# An antibody Fv against a type-5 uracil-DNA glycosylase

The surface covered by this antibody was a patch of helices and loops, rich in arginine, lysine and aromatic side chains, on an alphaproteobacterial type-5 uracil-DNA glycosylase. All structures and binding effects described here were computed rather than measured, and they may be mistaken.

Target sequence: MKKLIEPNKNCSKCRRLYNFRKKNQSKNPDWFNAPVPTFGELSSSLLIVGLAPGLQGANKTGRPFTGDYAGDLLYKTINKFNFSKGKYAGTIDDSLKLKNCTITNAVRCVPPQNKPISEEINNCNNFLKKTIEIHKNLKVIIALGLIAHKSIISAFNLKQKLYKFKHGNKHKIDNFILIDSYHCSRYNTNTRRLNEEMFEKIFFEAKKELKI

Starting Fv: VH: EVKLHQSGAELVNPGASVKISCKAPGYEDNDFRIEWVKQRPGHGLEWIGEINADLGIINYNEKFKDKATFTADTSSNTAYMQLSSLTSDDSAVYYCAKEALLYWGQGTTVTVSS VL: DIELTQSPSSMYASLGERVTITCKASQDAKGYLNWFQQKPGKSPKTLIYHADTLKDGVPSRFSGSGSGQDYSLIISSLEFEDMGIYYCLQPTPYTLTFGGGTKLELK

Modelled complex:
């Protein structure tokens, strides 16, 4: 095998997202402004799936969860649980290296107001499917939010109603365990939907399932 | 817009109990969480506590743990707060809210008569 | 618990005036501070959350700022409908707490 199949930098499968990306490229030509690639090693046993790049986060930096509040919480947490080494500094030139962990998004292009639509999620699902397939050592998938959960279920061609999303739920899917988490967004922490203890418990459970 | 609808005003005798309902929109991500607030002139606003019925989490402000009891029915998207052993100090407007008080119900006035 | 101290407790202001209301937390609130308005006989209406984020549908003349222990609500140009009582609240981490309120009256 084979290289991971990623969206082209000029991907235009989603007209609304393509146009939004081009508009932002005019305003901020030094930003990444492209579909954000998957981050991590193909040998990883843990896959973390987010929603989509943030405008001033991964759309600017080119690395998932890099440059926004959600990344601050995520990278702090995965470091605590030994899924990374080095220092996260919110930029792609920091010393951060992932350990046994890959991070991607259900939608690879920044959506207006951080809200992708169903068509965009479906259009982008093939990349998620291929990401899962190529990670031969994969045992645990963490869904960060409902949309990521639904995207993973769709990538396995399973019925959505058989796999209900709930923070902390575990689902057996083929040889994988899917663990649900609320998204680590600034909104979710500010509204008390998620706190650090709740988020850390997700990674504690992931380590248990990985037997490490 | 998130809309929360509370039950109507209550006039009750001292020592009785009252149960206030709060109907709120349900979410597909199974996060039915409701917060309760007391407002009384001269005492400001007080957070009574919260319930997340889907996660089985209930948190009471220590001041209210022997006064208020939270329940919920997720099938009808309705939360309840029961106030027990009512005294004149319990006469107030009670609000339900969501999303760390970003969205508020219309309020329920409880009046404890003598 | 984090105690919130609002200043002033009441004030008079003229139409078009810039109004600033402050809220001091007893310890670092980490930007988790919200502002809401309440008019007589009405339920509270949230204006600002997470210190500086304007809630959808709130006029742009409202803004919030601050970090650590010190936060402010600003009305850039006072309108007649802005009269009422303004409260700060901190929604995290454990017990939600409220400031004492600031009554804003037209001069």
């Amino acid at each position: 095998m084979k290289k991971l199949i990623e969206p082209n930098k000029n991907c235009s499968k989603c007209r609304r997202l393509y146009n939004f990306r081009k508009k932002n490229q005019s305003k901020n030509p030094d930003w990444f402004n492209a579909p954000v690639p998957t981050f991590g090693e193909l040998s990883s046993s843990l896959l973390i799936v987010g929603l989509a790049p943030g405008l001033q986060g991964a759309n600017k930096t080119g690395r998932p969860f890099t440059g926004d509040y959600a990344g601050d919480l995520l990278y702090k947490t995965i470091n605590k649980f030994n899924f990374s080494k080095g220092k996260y500094a919110g930029t792609i030139d920091d010393s951060l290296k992932l350990k046994n962990c890959t991070i991607t998004n259900a939608v690879r292009c920044v959506p207006p107001q951080n809200k992708p639509i169903s068509e965009e999620i479906n259009n982008c699902n093939n990349f998620l499917k291929k990401t899962i397939e190529i990670h031969k050592n994969l045992k645990v998938i963490i869904a960060l939010g409902l949309i990521a959960h639904k995207s993973i279920i769709s990538a396995f061609n399973l019925k959505q109603k058989l796999y209900k999303f709930k923070h902390g739920n575990k689902h057996k899917i083929d040889n994988f365990i899917l663990i649900d988490s609320y998204h680590c967004s600034r909104y979710n922490t500010n509204t008390r939907r998620l706190n650090e203890e709740m988020f850390e418990k997700i990674f504690f459970e992931a380590k248990k399932e990985l037997k490490i | 817009e998130v809309k929360l609808h509370q039950s109507g005003a209550e006039l009750v005798n001292p020592g009785a109990s009252v149960k206030i309902s709060c109907k709120a929109p349900g979410y597909e991500d199974n996060d039915f969480r409701i917060e309760w607030v007391k407002q009384r002139p001269g005492h400001g606003l007080e957070w009574i506590g919260e319930i997340n019925a889907d996660l089985g989490i209930i948190n009471y402000n220590e001041k209210f743990k022997d006064k208020a009891t939270f329940t919920a029915d997720t099938s009808s998207n309705t939360a309840y707060m029961q106030l027990s052993s009512l005294t004149s100090d319990d006469s107030a407007v009670y609000y339900c809210a969501k999303e760390a008080l970003l969205y508020w119900g219309q309020g329920t006035t409880v009046t404890v008569s003598s | 618990d984090i105690e919130l101290t609002q200043s002033p407790s009441s004030m008079y202001a003229s139409l078009g005036e810039r109004v600033t209301i402050t809220c001091k937390a007893s310890q670092d609130a980490k930007g988790y501070l919200n502002w809401f308005q309440q008019k007589p006989g009405k339920s509270p209406k949230t204006l600002i959350y997470h210190a500086d984020t304007l809630k959808d549908g709130v006029p742009s003349r409202f803004s919030g700022s601050g970090s650590g222990q010190d936060y402010s609500l600003i009305i850039s140009s006072l309108e007649f409908e802005d009269m009422g009582i303004y409260y700060c609240l901190q929604p995290t981490p454990y017990t939600l707490t409220f400031g004492g309120g600031t009554k804003l009256e037209l001069k």

Antibody residues are marked HC (heavy chain) or LC (light chain), and unmarked residues belong to the target. Numbering is sequential along each chain and follows no antibody scheme. In each round, a script applied several mutations together to the baseline, the best design up to that point.

## The arginine-rich centre and its flanks

Round 1 combined HC R33S, HC E99H and LC Y32T. HC R33 had hydrogen-bonded to the backbone of T191, close to the like charge of R193. HC E99 had formed a salt bridge with R193, a hydrogen bond with Y187 and contact with T191, while LC Y32 had bonded to Y69 and lain against T189 and N190. The predicted effect was strongly negative, and the starting design remained the baseline. The variant could not be placed reliably on the target. Any relief of repulsion was probably outweighed by the loss of an acid and of polar contacts from both chains.

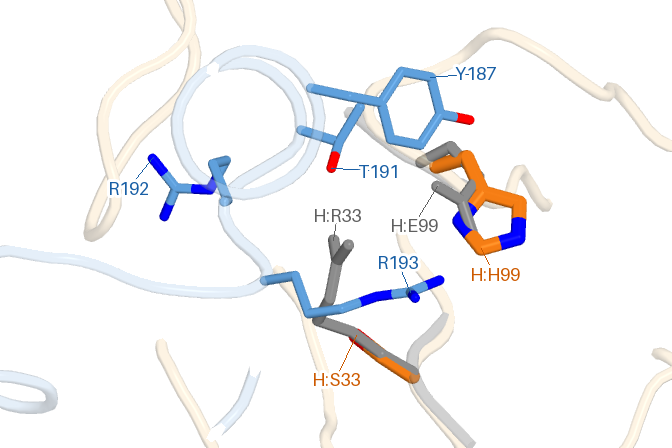
HC E99H and HC R33S overlaid on the baseline pose near Y187, T191, R192 and R193, with old side chains in gray, new ones in orange and target residues in blue. Dashes in these pictures mark polar contacts in a single prediction; the text follows the consensus of the predictions, so the two can differ.

Round 2 introduced HC D29L and LC P93F. The aspartate had rested against L146 and F165 and paired with R193, and the proline's backbone had bonded to R192. This pair had a large negative predicted effect and was discarded. No dependable complex emerged. Leucine might have suited the nonpolar neighbours but could not form the salt bridge, and replacing the proline may have reshaped CDR-L3.

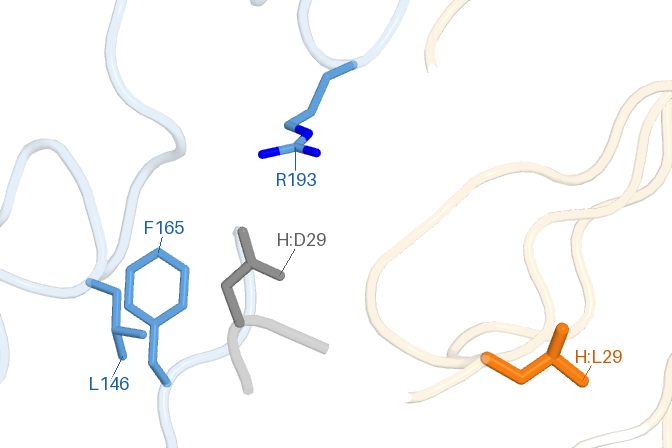
HC D29L overlaid on the baseline pose, with L146, F165 and R193.

In round 3, HC D54K altered a residue whose backbone bonded to K166, and LC G31F one that grazed N190. The baseline was kept, as the predicted effect was sharply negative. With the binding mode uncertain, the causes could only be inferred: lysine brought positive charge toward K166, and phenylalanine may not have fitted a glycine's place in the loop.

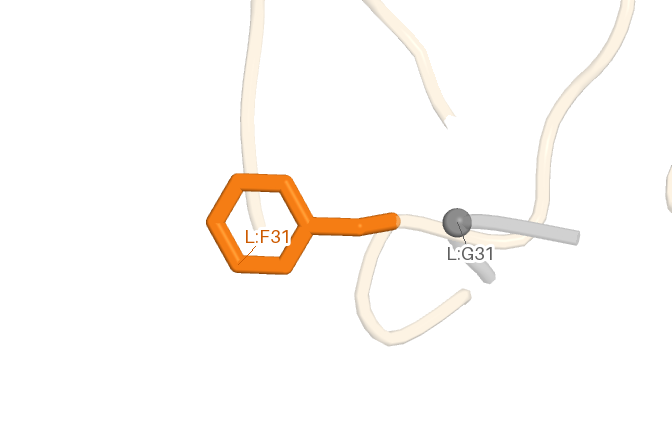
LC G31F, with no target residue near enough to be drawn.

Round 4 paired HC N30D with HC Y103L. The asparagine had bonded to the backbone of F165, touched K166 and bonded through its own backbone to Y182, whereas the tyrosine only just reached Y187. The predicted effect proved heavily negative, leaving the baseline unchanged and the variant without a credible pose. Aspartate lacks asparagine's amide donor, which may have cost the bond to F165, although the leucine could also have been responsible.

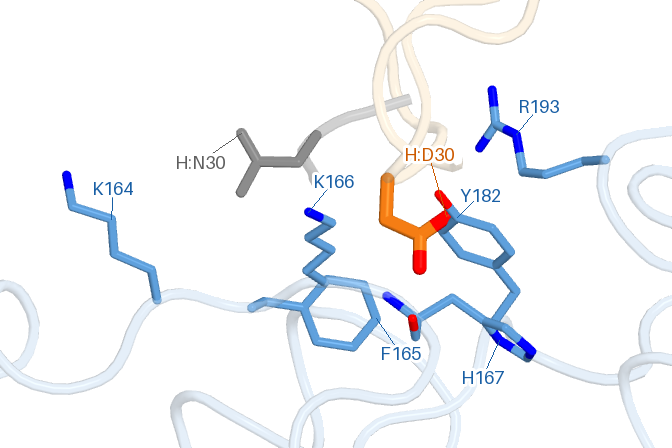
HC N30D overlaid on the baseline pose, near F165, K166, Y182 and R193.

The mutations of round 5 were HC A100H, at a residue tucked against T191 and R192, and LC Y49F, at a framework residue lying on Y187. Both were dropped after a markedly negative predicted effect. The position of the Fv became uncertain. Since phenylalanine preserved the ring, crowding by histidine seemed the likelier cause, though it was not tested alone.

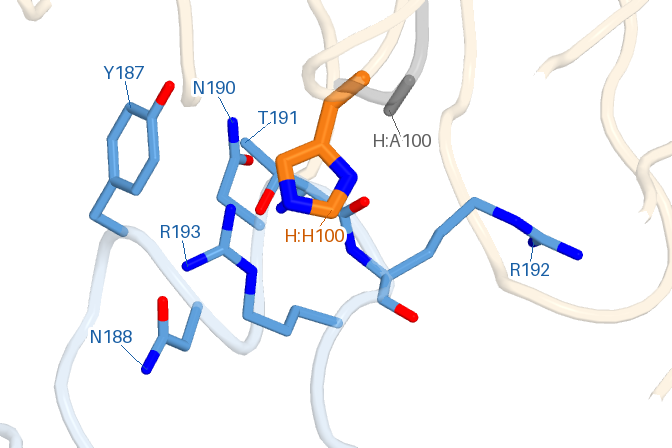
HC A100H overlaid on the baseline pose, among Y187, N190, T191, R192 and R193.

Round 6 brought together HC D29G, LC T53S and LC Y94H. HC D29 had contacted L146, F165 and R193, while LC T53 and LC Y94 had merely brushed R186 and R192, respectively. The set was rejected, its predicted effect being far into the negative. No trustworthy pose was found. Like leucine earlier, glycine removed the charge at HC 29, and it also gave up the side-chain packing.

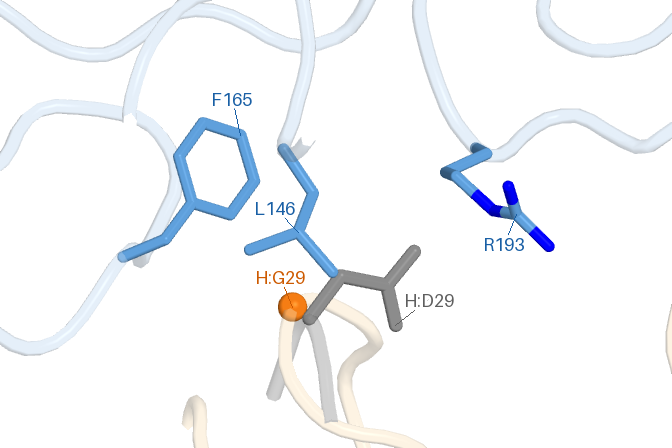
HC D29G with L146, F165 and R193.

Round 7 revisited HC R33S, at the residue bonded to the T191 backbone, alongside LC T53R at the fringe near R186. A strongly negative predicted effect left the baseline in place. The complex was again poorly defined. Serine was probably too short to reach T191, but an arginine introduced near R186 offered a competing explanation.

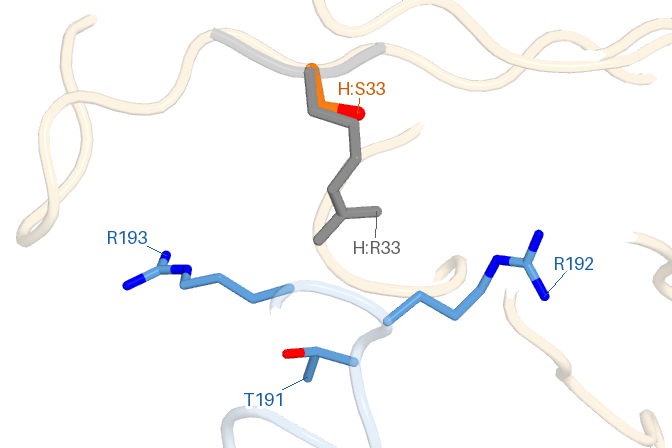
HC R33S overlaid on the baseline pose, beside T191, R192 and R193.

## CDR-H2, CDR-L3 and neighbouring loops

Round 8 comprised HC E28D, HC D31N and HC E50W. These acids had formed salt bridges with K150, R193 and R192, respectively, with HC E28 also touching L146 and HC D31 touching Y182. The predicted effect was severely negative, so none was retained. No convincing arrangement was obtained. Shortening one acid and neutralizing the others plausibly weakened the attraction to this basic surface, and tryptophan added considerable bulk near R192.

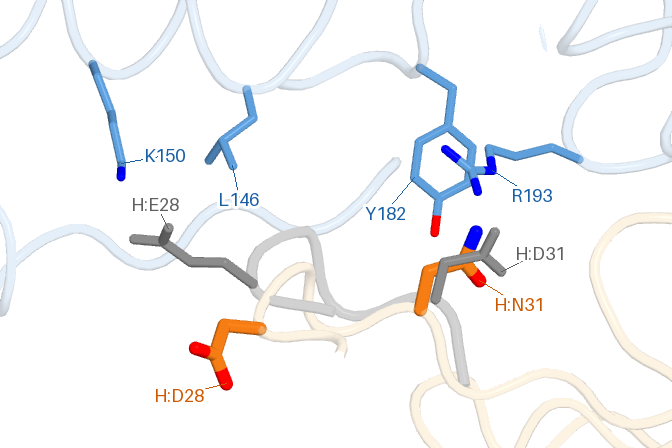
HC D31N and HC E28D overlaid on the baseline pose, with L146, K150, Y182 and R193.

Round 9 tested HC N52R, LC G31T and LC P91F. HC N52 had made no lasting contact, LC G31 had skimmed N190, and LC P91 had lightly touched N190 and R192. Together they had a positive predicted effect, and all entered the baseline. HC R52 bonded to the backbone of R193, LC F91 lay against R192, and LC T31 made no persistent contact. LC Y49 gained contact with N190 as LC Y32 lost it, and the backbone bonds from HC N30 to Y182 and LC H50 to R186 disappeared. The long arginine and the aromatic ring, which can stack against a guanidinium group, probably filled underused space, but their contributions were not separated.

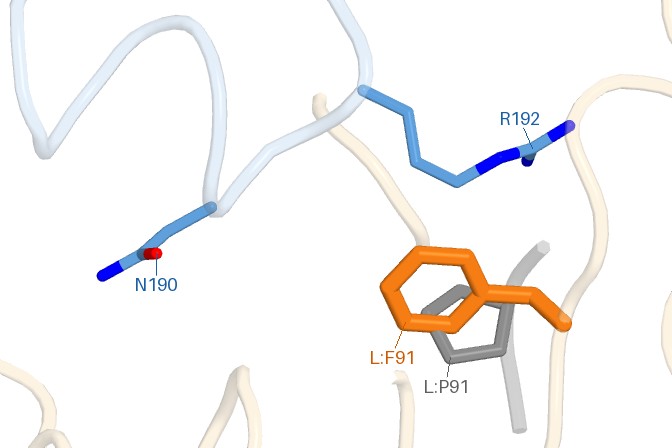
LC P91F near N190 and R192, with the previous binder overlaid on the new pose.

Round 10 applied HC D29P, HC L55R and LC Y94N. The aspartate had touched F165 and paired with R193, the leucine had leaned on K166, and the tyrosine had grazed R192. The predicted effect was negative by a wide margin, and the round 9 design stood. The variant had no well-defined pose. Proline removed a charge and constrained CDR-H1, while arginine may have been repelled by K166.

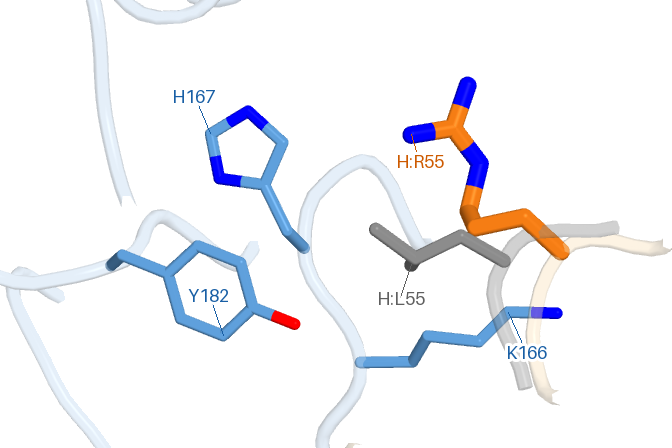
HC L55R overlaid on the baseline pose, with K166, H167 and Y182.

In round 11, HC E28D and HC L55I changed residues resting on L146 and K166, and LC T53K changed one at the edge of R186 and N190. None was carried forward, because the predicted effect was strongly negative. The Fv could not be positioned with confidence. The mild HC substitutions did not readily explain this, although lysine near R186 may have contributed.

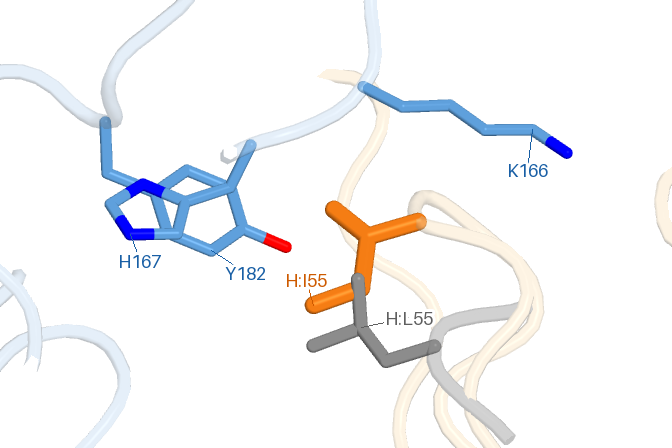
HC L55I with K166, H167 and Y182.

Round 12 combined HC E28Y, HC E35D and HC L55D, whose original residues had touched L146, formed a salt bridge with R192 and touched K166, respectively. Their large negative predicted effect kept them out of the baseline. No reliable complex was modelled, and the shorter acid at HC 35 may have fallen short of R192. Basic, branched and acidic replacements of HC L55 had all accompanied losses, suggesting a preference for leucine's shape, though always amid other mutations.

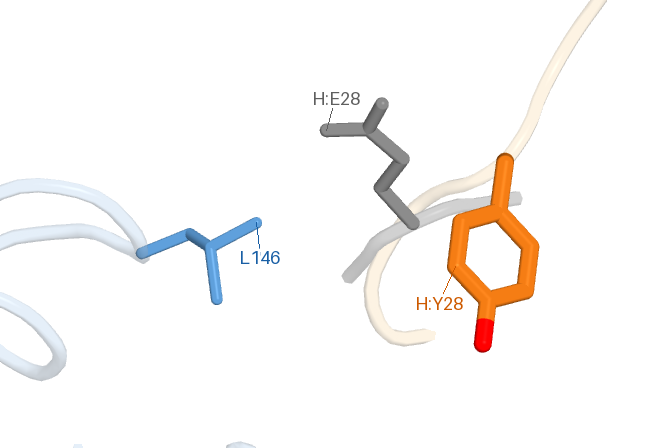
HC E28Y overlaid on the baseline pose, next to L146.

Round 13 was confined to CDR-L3, with LC T92D and LC Y94K. The threonine's backbone had bonded to R192, which the tyrosine only brushed. Here the predicted effect was positive, and the variant became the baseline. LC D92 touched R192 only lightly, and LC K94 had no stable partner. In CDR-H1, HC N30 left the F165 backbone to bond with and lie against R193, HC D31 gained a backbone bond to Y182, and HC D29 lost F165 and its R193 salt bridge. An acid near R192 may have been favorable, but the direct contacts did not account for the gain.

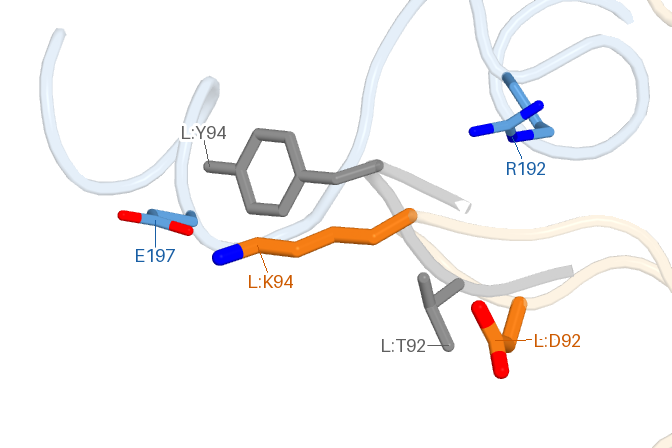
LC T92D and LC Y94K, with R192 and E197.

## CDR-H1 beside Y182

Round 14 introduced HC N30G, HC D31A and the reversion LC T31G. HC N30 had engaged R193, HC D31 had hydrogen-bonded to Y182, and LC T31 had lacked a steady partner. The predicted effect was negative, and the baseline did not change. Neither glycine held a contact, whereas HC A31 settled against Y182 and R193. HC D29 met F165 and Y182 and recovered its salt bridge with R193. These gains apparently did not compensate for losing the asparagine's contacts or loosening the loop.

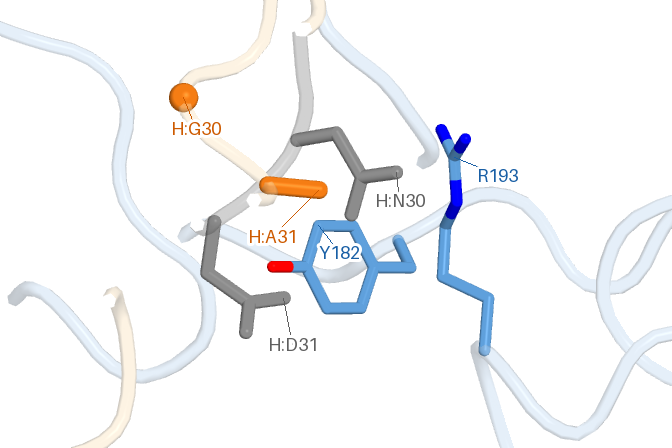
HC D31A and HC N30G, with Y182 and R193.

Round 15 took HC D31A and LC T31G with LC T95P, leaving HC N30 intact. HC D31 had been bonded to Y182, and neither threonine had held a regular contact. This combination had a positive predicted effect and was adopted. HC A31 again nestled against Y182 and R193, while LC G31 and LC P95 had no steady partners. HC D29 exchanged packing against L146 for a bond to its backbone and gained contact with F165 and Y182, and HC E28 lost L146 and K150. The contrast with round 14 suggested that keeping HC N30, stiffening CDR-L3 with proline, or both made the difference.

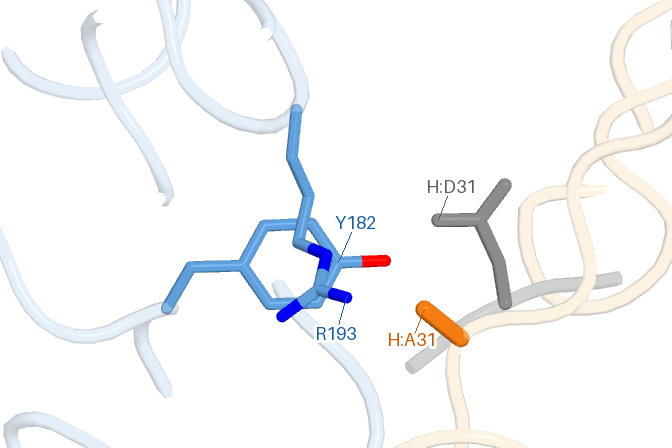
HC D31A with Y182 and R193.

## The interface as a whole

The round 15 design was the best overall, with a confidently modelled interface and predicted binding far better than at the start. It carried HC D31A and HC N52R, together with LC P91F, LC T92D, LC Y94K and LC T95P.

Final Fv: VH: EVKLHQSGAELVNPGASVKISCKAPGYEDNAFRIEWVKQRPGHGLEWIGEIRADLGIINYNEKFKDKATFTADTSSNTAYMQLSSLTSDDSAVYYCAKEALLYWGQGTTVTVSS VL: DIELTQSPSSMYASLGERVTITCKASQDAKGYLNWFQQKPGKSPKTLIYHADTLKDGVPSRFSGSGSGQDYSLIISSLEFEDMGIYYCLQFDPKPLTFGGGTKLELK

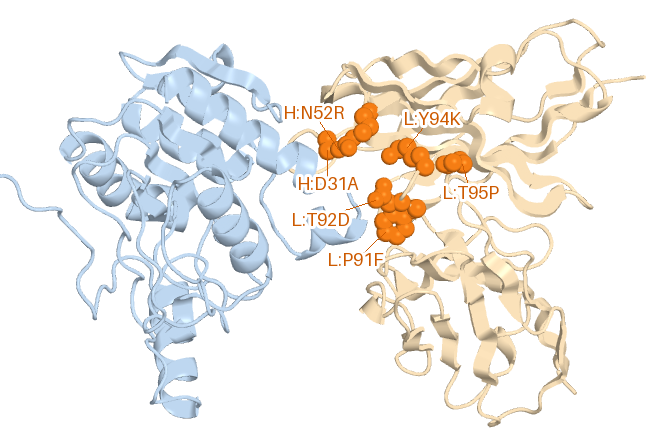
The final complex, with the target in pale blue, the binder in pale orange and side chains that differ from the start as orange spheres.

The predictions favored a binder organized around R192 and R193. R192 was met by aromatic rings at LC Y32 and LC F91 and by an acid, LC D92, which formed a salt bridge in the final model. R193 paired with another acid, HC E99. Arginines suited HC 33 and HC 52, where they reached the backbone of T191 to R193. Nearby, HC L102 and LC Y49 covered Y187, LC H50 bonded to N190, and the small HC A100 fitted against T191.

On the adjoining flank, the models favored aspartate at HC 29 for the L146 backbone, asparagine at HC 30 for the F165 backbone, and alanine at HC 31 and aspartate at HC 54 beside Y182. They argued against stripping the acids near R192 and R193, truncating HC R33 or HC N30, enlarging HC A100, replacing HC L55, or adding positive charge near K166 and R186. Because every mutation was tested in combination, these preferences remained inferences about individual positions.